# Side-chain chemistry at an antibody interface with a GRAM domain protein

A protein surface rich in charged side chains is well solvated, and a binder must compensate for the water it displaces. This site on a GRAM domain-containing protein from Sporomusaceae poses that problem, with glutamates, arginines and nonpolar groups interspersed across its strands and loops. The binder is an antibody Fv. All structures and binding outcomes described here are predicted by computation, and none is measured.

Target sequence: MYQFPLEESERILRKSLASMTTEGDSFNGAIYLTNERIVFVGYLLEITNKYLEEVPLEHIEAIAPATSLWLIPNAIVLKTIRGRSLKFVVGGRDAWLNEIKLQQRNIGVR

Starting Fv: VH: QVQLQQSAAELARPGASVKMSCKASGYISISIYIHWVKQRPGQGLEWIGYILPLLDKIEYNQNFKDKTTLTADKSSSTAYMQLNSLTSEDSAVYYCARIQWDPRRRYWGQGTLVTVSA VL: DIVLTQSPASLAVSLGQRATISCRASESVTYKRVNLFNWFQQTPGQPPKLLIYGASRLKSGVPARFSGSGSGTDFSLNIHPMEEDDTAMYFCQQDVQYRLTFGGGTKLEIK

The predicted pose of the binder on its target:
């Protein structure tokens, strides 16, 4: 599984292998939910360094279930407050969606 | 740790060009936004532009559109900025920065000093 | 593009007193109660360092004498009590666009 630095008091709540699609490009990697953000860590076969995409939970404008090719119900679509759209194909999609929504509610209490 | 290492200071004559580099090390990638910022001595920060190699996207501040060229090499995790047609007004420190959505995860290089003198 | 007007350009404050720096955006930087607005500190010869994000949230390790406030178009940075280590340049930054814009900066020094 991939790694990335955590902030003080930040902890990983859920992690899975996943693919991410944004603006027509797809990447294989891992998705993480923390108490602060969604992180995707991915790679291209030709790149020795990994790359990191992150969205703070408070910057998520909308999140909804979605399908992958052939209408398989294994994806979520995340839209940011800046209008960017990220699609994640991940096992246990409904659990991911529910946990993300739970953590969004929790950041108002912090 | 995460580092952006910028190339050494440049001394150049008016009318010349210089090309500086910004190399990412550690876990970070230049496939996400790499921004360039100019700061003349004792002055503020001027945004030059960004390159997003992941999506083949480059945007320039209009004031720098004809002055600068941004490129990147994803395989070496290196971004480049070339300054053209140098004048004394180009004498400044130039920073690269890796910009993420979360402002706490934005990393700056140490700066490259460019001095233009006859 | 969003223009940030920072004031004052220079400020001298007695040790132990309050320093206040203002920044006004040409259009709102608040979206669904999220302030896309940050404050930076820069000492000579160093790159800028984040102090406050989301207008009012302190970055880890920043002393509690720093505070930020505001929403929409009007924002303030406060330092109280002023200490010698706080002599620096301070910049506001909007976070709405991929195009970074900064305020013109405020040079803060001990009176």
């Amino acid at each position: 599984m991939y790694q990335f630095p955590l902030e003080e008091s930040e902890r990983i709540l859920r992690k899975s292998l996943a693919s991410m699609t944004t603006e027509g490009d797809s990447f294989n990697g891992a998705i993480y939910l923390t108490n602060e953000r969604i992180v995707f860590v991915g790679y291209l076969l030709e790149i020795t360094n990994k790359y990191l995409e992150e969205v703070p939970l408070e910057h998520i404008e909308a999140i909804a279930p979605a399908t992958s090719l052939w209408l398989i119900p294994n994806a979520i679509v995340l839209k940011t407050i800046r209008g960017r759209s990220l699609k994640f194909v991940v096992g246990g999609r409904d659990a991911w969606l529910n946990e993300i929504k739970l953590q969004q509610r929790n950041i108002g209490v912090r | 740790q995460v580092q952006l290492q910028q190339s050494a200071a440049e001394l150049a004559r008016p009318g010349a060009s210089v090309k500086m580099s910004c190399k990412a090390s550690g876990y970070i990638s230049i496939s996400i936004y790499i921004h360039w910022v100019k700061q003349r001595p004792g002055q503020g920060l001027e945004w030059i532009g960004y390159i997003l190699p992941l999506l083949d996207k480059i945007e320039y501040n209009q004031n720098f559109k004809d002055k600068t060229t941004l490129t990147a090499d994803k395989s070496s995790s290196t971004a480049y900025m070339q300054l053209n047609s140098l004048t004394s007004e180009d004498s400044a420190v130039y920073y690269c920065a890796r910009i993420q959505w979360d402002p706490r995860r934005r990393y700056w290089g140490q700066g490259t000093l460019v001095t233009v003198s006859a | 593009d969003i223009v940030l007007t920072q004031s004052p350009a220079s400020l001298a404050v007695s040790l132990g007193q309050r320093a206040t720096i203002s920044c006004r955006a040409s259009e709102s930087v608040t979206y669904k109660r999220v302030n896309l607005f940050n404050w930076f500190q820069q000492t000579p010869g160093q790159p800028p360092k984040l102090l406050i994000y989301g207008a009012s949230r302190l970055k880890s390790g920043v002393p509690a004498r720093f505070s930020g406030s505001g929403s929409g178009t009007d924002f303030s940075l406060n330092i109280h009590p002023m200490e010698e280590d706080d002599t620096a340049m301070y910049f506001c930054q909007q976070d709405v666009q991929y195009r970074l814009t900064f305020g013109g900066g405020t040079k803060l020094e001990i009176k």

Numbering is sequential along each chain, and binder residues are marked VH or VL. Each round mutates the parent, the best design so far, and is compared with it.

In the starting model, CDR-H1 lies against target Lys50, Tyr51 and Leu52, with CDR-H2 beside target Phe27. CDR-H3 reaches from target Glu7 across Glu54 to Arg84, while the VL loops meet target Glu58, Glu61, Ile81 and Arg82.

## CDR-H3, CDR-H1 and CDR-L1

Round 1, VH Gln100Asn + VH Arg105Leu + VL Leu36Phe, scores about level with the parent, which is retained. VH Asn100 hydrogen-bonds to target Glu54 in place of the Leu52 backbone. VH Leu105 still packs against target Glu54 but cannot form the arginine's salt bridges to Glu7, Glu10 and Glu54. VL Phe36 extends a contact with target Ile81 to His59 and Arg82, so gains and losses may cancel.

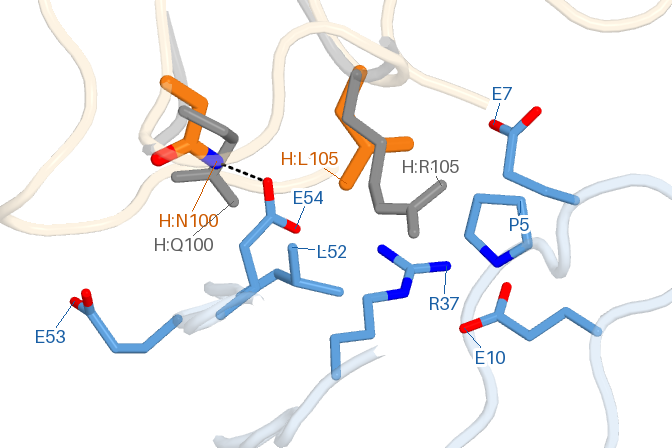
VH Arg105Leu and VH Gln100Asn near target Glu7, Glu10, Leu52 and Glu54, with old side chains gray, new ones orange and target residues blue. These views use one predicted model apiece and draw its polar contacts as dashes; only those that persist from model to model count as bonds in the text.

In round 2, VH Ile30Tyr scores above the parent and replaces it. The isoleucine has no stable contact, whereas the tyrosine packs against target Val41, Lys50 and Leu52 and hydrogen-bonds to the Gln3 backbone. Neighboring VH Ser31 exchanges packing on target Tyr51 for a main-chain hydrogen bond with Lys50. A ring that covers nonpolar surface while presenting a hydroxyl probably suits this patch.

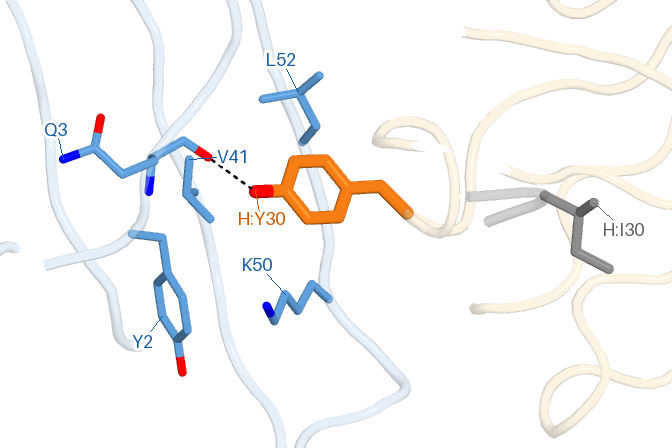
VH Ile30Tyr with target Gln3, Val41, Lys50 and Leu52, the old binder superimposed on the new pose.

Round 3 introduces VL Tyr31Trp + VL Val34Ala and scores below the parent. VL Trp31 rests against target Ile81, which the tyrosine only grazes, but VL Ala34 gives up the valine's packing on the same residue. VH Leu55 also loses target Phe27. The larger ring may not repay these losses, although the two mutations cannot be judged separately.

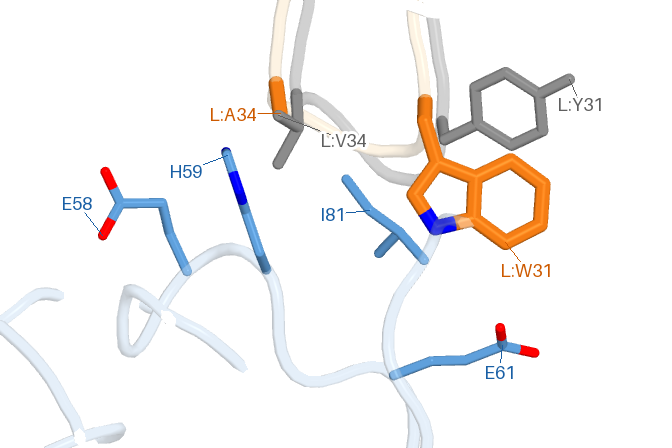
VL Val34Ala and VL Tyr31Trp beside target Glu58, His59, Glu61 and Ile81.

With VH Ser29Gly + VH Trp101Pro + VH Asp102Ser, round 4 scores above the parent, and all three mutations are carried forward. VH Pro101 keeps packing on target Glu54 and Pro56 while surrendering the tryptophan's hydrogen bond to Glu53 and its contacts with Val55, Thr80 and Arg84. VH Ser102 preserves a backbone hydrogen bond to target Glu54 without placing a carboxylate beside it. VH Gly29 just brushes target Asn49, where the serine has no steady partner. Relief of charge repulsion and a stiffer CDR-H3 are plausible explanations, but neither is isolated.

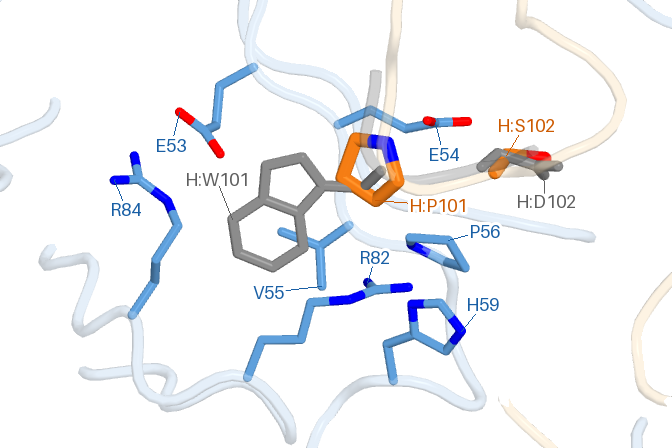
VH Trp101Pro and VH Asp102Ser with target Glu53, Glu54, Pro56 and Arg84.

VH Tyr30Gln, in round 5, scores far below the parent. The tyrosine's packing on target Val41, Lys50 and Leu52 and its bond to Gln3 give way to a glancing contact with Asn49. The main-chain bond between VH Ser31 and target Lys50 also disappears. Hydrogen-bonding capacity on a flexible chain is apparently no substitute for the phenol ring.

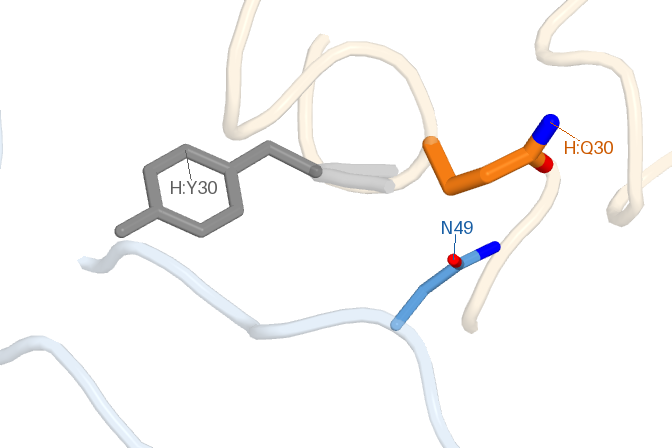
VH Tyr30Gln near target Asn49, the old binder superimposed on the new pose.

Round 6 combines VH Tyr27Ala + VH Tyr30Arg + VL Asp95Arg and scores far below the parent. The variant cannot be placed reliably on the target, so its contacts are unknown. The mutations remove the VH Tyr27 ring from target Pro5, the VH Tyr30 ring from the patch around target Val41, and the VL Asp95 carboxylate that pairs with target Arg82. New arginines near target Lys50 and Arg82 could add repulsion.

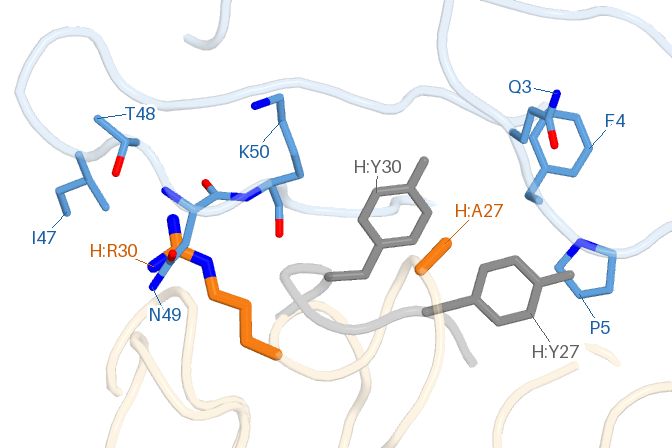
VH Tyr30Arg and VH Tyr27Ala near target Gln3, Pro5, Asn49 and Lys50, the variant superimposed on the parent's pose.

In round 7, VL Tyr31Ser scores about the same as the parent and is not adopted. Both side chains only skim target Ile81, and VL Lys32 gains packing against target Glu61 and Ile81. This tyrosine seems to contribute little in the parent's pose.

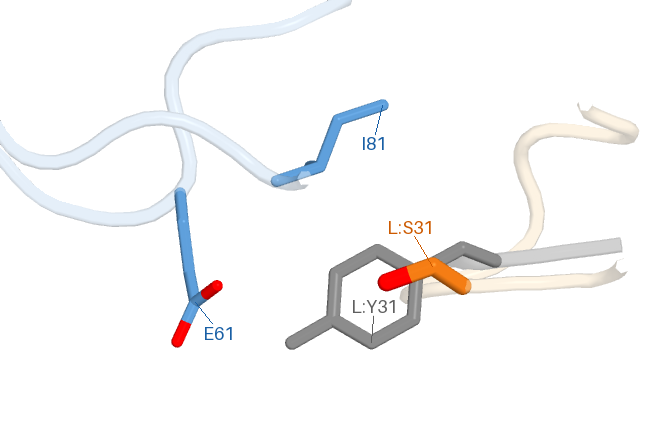
VL Tyr31Ser beside target Glu61 and Ile81.

## The VH loops and CDR-L3

The round 8 pair, VH Leu52Met + VH Ser102Tyr, scores below the parent. VH Met52 packs against target Tyr51, as the leucine does. VH Tyr102 reaches target Glu36, Arg37 and Pro56 and hydrogen-bonds to Glu36, but its backbone no longer bonds to Glu54. VH Pro101 loses its packing on that glutamate too. A close fit of the loop to target Glu54 may matter more than the added contacts, even though VH Arg98 gains a salt bridge there.

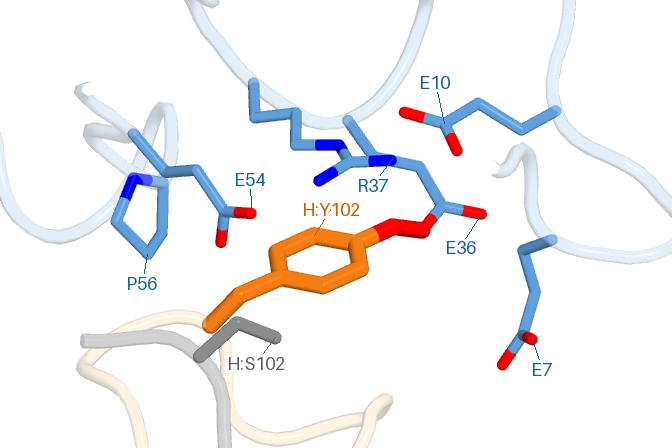
VH Ser102Tyr with target Glu36, Arg37, Glu54 and Pro56.

Round 9, VH Gly29Trp + VH Leu54Gln + VH Pro101Ala, scores far below the parent. VH Trp29 finds no stable partner, and VH Ala101 retains the proline's contacts with target Glu54 and Pro56. VH Gln54 lies against target Asn49, leaving the leucine's patch of Phe27, Ile47 and Tyr51. An amide is probably a poor match for that nonpolar surface, though replacing glycine and proline could also disturb the loop backbones.

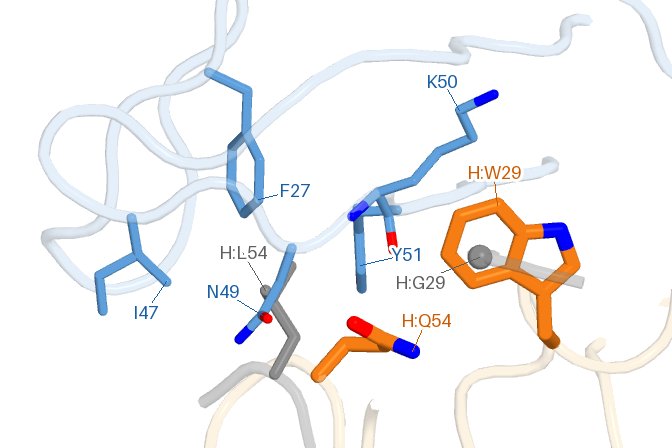
VH Leu54Gln and VH Gly29Trp near target Phe27, Ile47, Asn49 and Tyr51.

With VH Tyr30Glu, round 10 scores below the parent. The glutamate keeps packing on target Leu52 but loses Val41, Lys50 and the bond to Gln3. Its methylenes may stand in for part of the ring, although the contacts do not explain why the similarly shaped glutamine fails to do so.

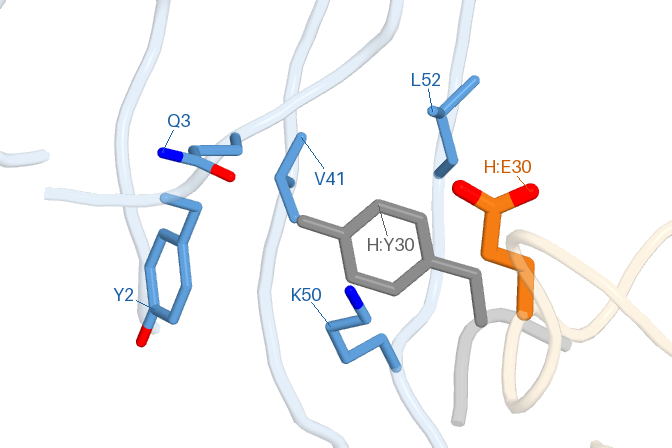
VH Tyr30Glu with target Gln3, Val41, Lys50 and Leu52.

Round 11 makes VH Tyr33Trp + VL Tyr98Gly and scores below the parent. Before and after mutation, VH position 33 makes only marginal contact with target Arg84, as does VL position 98 with target Arg82. Elsewhere, VL Leu36 loses target Ile81 while VL Lys32 gains a salt bridge to target Glu61. These contacts offer no clear explanation for the decline.

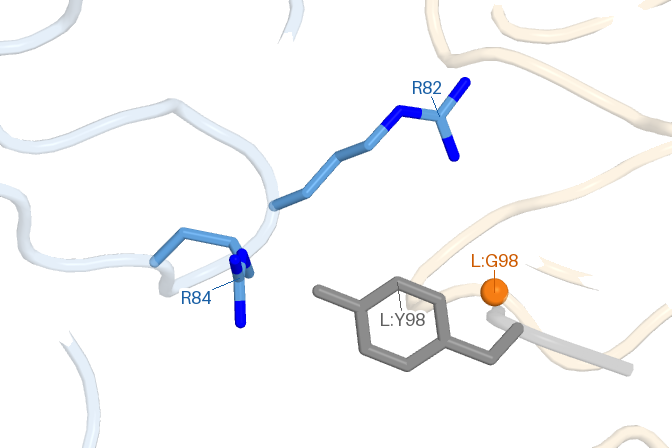
VL Tyr98Gly beside target Arg82 and Arg84.

In round 12, VH Tyr30Met scores far below the parent. Methionine holds none of the tyrosine's contacts, and VH Leu52 and VH Leu54 lose target Tyr51 and Ile47, respectively. Together with the starting isoleucine, this suggests that hydrophobicity alone is insufficient, and that the ring's shape, its hydroxyl or both are important.

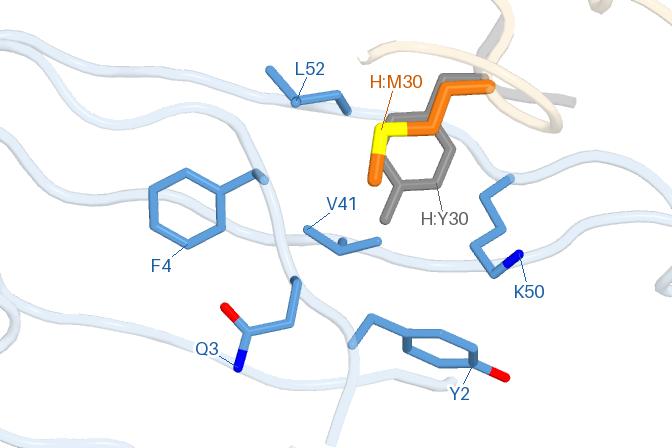
VH Tyr30Met with target Gln3, Phe4, Val41, Lys50 and Leu52.

VH Leu55Phe, the mutation in round 13, scores below the parent. The leucine packs against target Asp25 and Phe27, whereas the phenylalanine meets Thr22 and Glu23. VH Tyr30, though unmutated, loses target Gln3, Val41 and Lys50. Extra bulk in CDR-H2 may therefore unseat the neighboring loop.

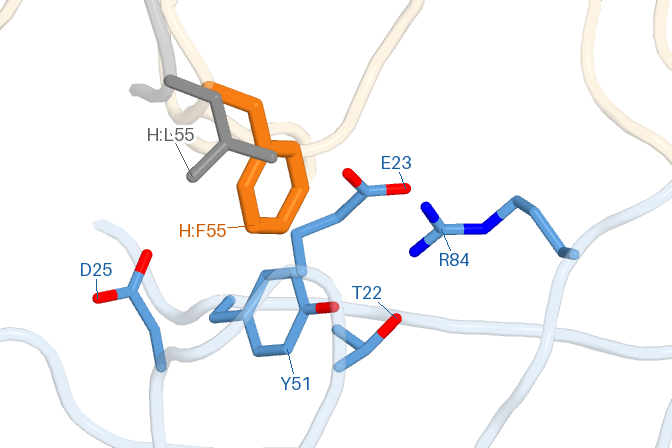
VH Leu55Phe near target Thr22, Glu23 and Asp25, the old binder superimposed on the new pose.

Round 14 pairs VH Ser102Tyr + VL Asp95Gly and scores far below the parent. VH Tyr102 packs against target Pro56 and again lacks the backbone bond to Glu54. VL Gly95 keeps its backbone bond to target Arg82 but cannot form the aspartate's salt bridge. The larger fall than in round 8 is consistent with a useful role for that ion pair, although neither round changes one residue alone.

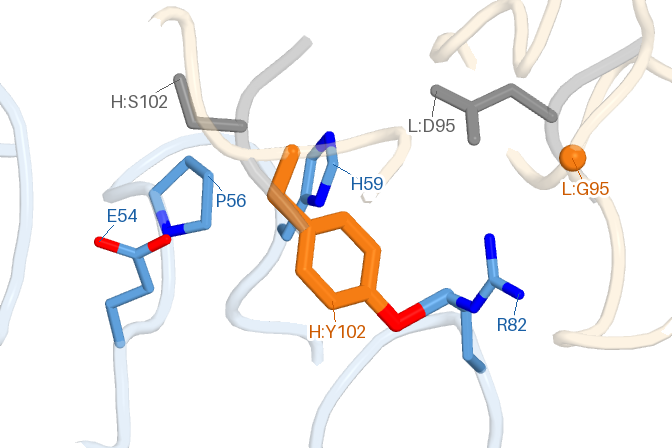
VH Ser102Tyr and VL Asp95Gly with target Glu54, Pro56, His59 and Arg82.

## CDR-H3 and the loops on either side

In round 15, VH Arg104Met + VL Leu36Phe scores above the parent and takes its place. VH Met104 keeps the arginine's packing on target Glu7 but drops its salt bridge to Glu36. VL Phe36 covers target His59, Ile81 and Arg82, where the leucine meets only Ile81. The pose also shifts: VH Tyr27 leaves target Pro5 to bond with the Gln3 backbone and pack against Lys50 and Leu52, while VH Tyr30 moves toward target Asp25 and Phe27. The phenylalanine's broader coverage may help, but the same contacts accompany no net gain in round 1, so the credit stays with the pair.

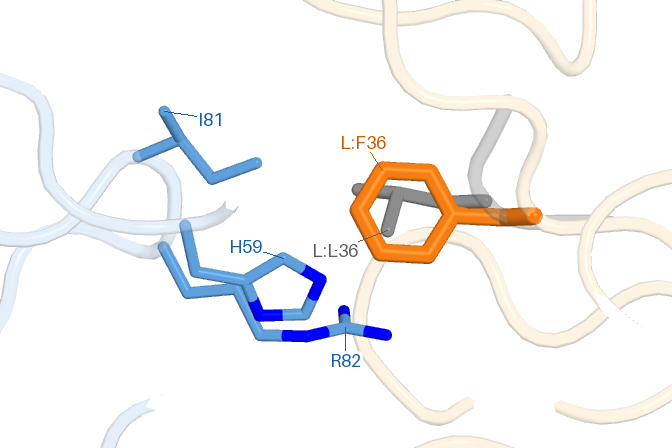
VL Leu36Phe with target His59, Ile81 and Arg82.

Round 16, VH Gly29Trp, scores below the parent. The glycine lightly touches target Tyr51 and Leu52, and the tryptophan packs against Leu52 and Glu54. Adjacent VH Tyr30, however, loses its hydrogen bond to target Asp25 and its packing on Asp25 and Phe27. The indole seems to gain contacts at its neighbor's expense, through either bulk or the loss of glycine's backbone freedom.

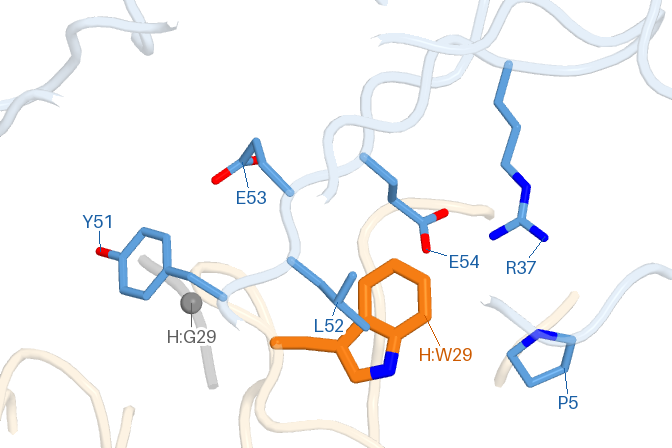
VH Gly29Trp near target Tyr51, Leu52, Glu53 and Glu54.

## The assembled interface

The best design comes from round 15 and scores far above the starting Fv. It carries VH Ser29Gly + VH Ile30Tyr + VH Trp101Pro + VH Asp102Ser + VH Arg104Met + VL Leu36Phe.

Final Fv: VH: QVQLQQSAAELARPGASVKMSCKASGYIGYSIYIHWVKQRPGQGLEWIGYILPLLDKIEYNQNFKDKTTLTADKSSSTAYMQLNSLTSEDSAVYYCARIQPSPMRRYWGQGTLVTVSA VL: DIVLTQSPASLAVSLGQRATISCRASESVTYKRVNFFNWFQQTPGQPPKLLIYGASRLKSGVPARFSGSGSGTDFSLNIHPMEEDDTAMYFCQQDVQYRLTFGGGTKLEIK

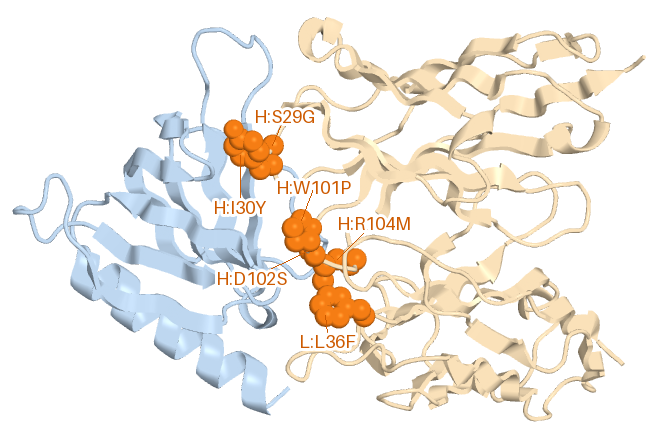
The whole final complex, with the target pale blue, the binder pale orange and side chains that differ from the start as orange spheres.

The final interface is modelled with confidence. VH Gly26 and VH Ile28 make main-chain hydrogen bonds along the target's Lys50 to Leu52 segment. VH Tyr30 packs against target Thr22, Glu23, Asp25, Phe27 and Tyr51 and hydrogen-bonds to Asp25. VH Gln100, Pro101 and Ser102 engage target Glu54, and CDR-L1 surrounds target Ile81. Salt bridges include VH Arg105 with target Glu10 and Glu36, VL Lys32 with target Glu61, and VL Arg57 with target Glu58.

The predictions most clearly favor tyrosine at VH 30, which scores above isoleucine, glutamine, glutamate and methionine in single substitutions, all made before the round 15 shift. Single mutations also favor glycine over tryptophan at VH 29 and leucine over phenylalanine at VH 55. Less directly, combined mutations favor a nonpolar leucine at VH 54, proline and a small neutral serine at VH 101 and 102, methionine at VH 104 together with phenylalanine at VL 36, and aspartate at VL 95 opposite target Arg82.

For predicted binding, the changes to avoid are loss of the VH 30 tyrosine and nearby bulk that displaces it. More tentatively, the predictions disfavor an acidic or large side chain at VH 102 beside target Glu54, and removal or reversal of the negative charge at VL 95.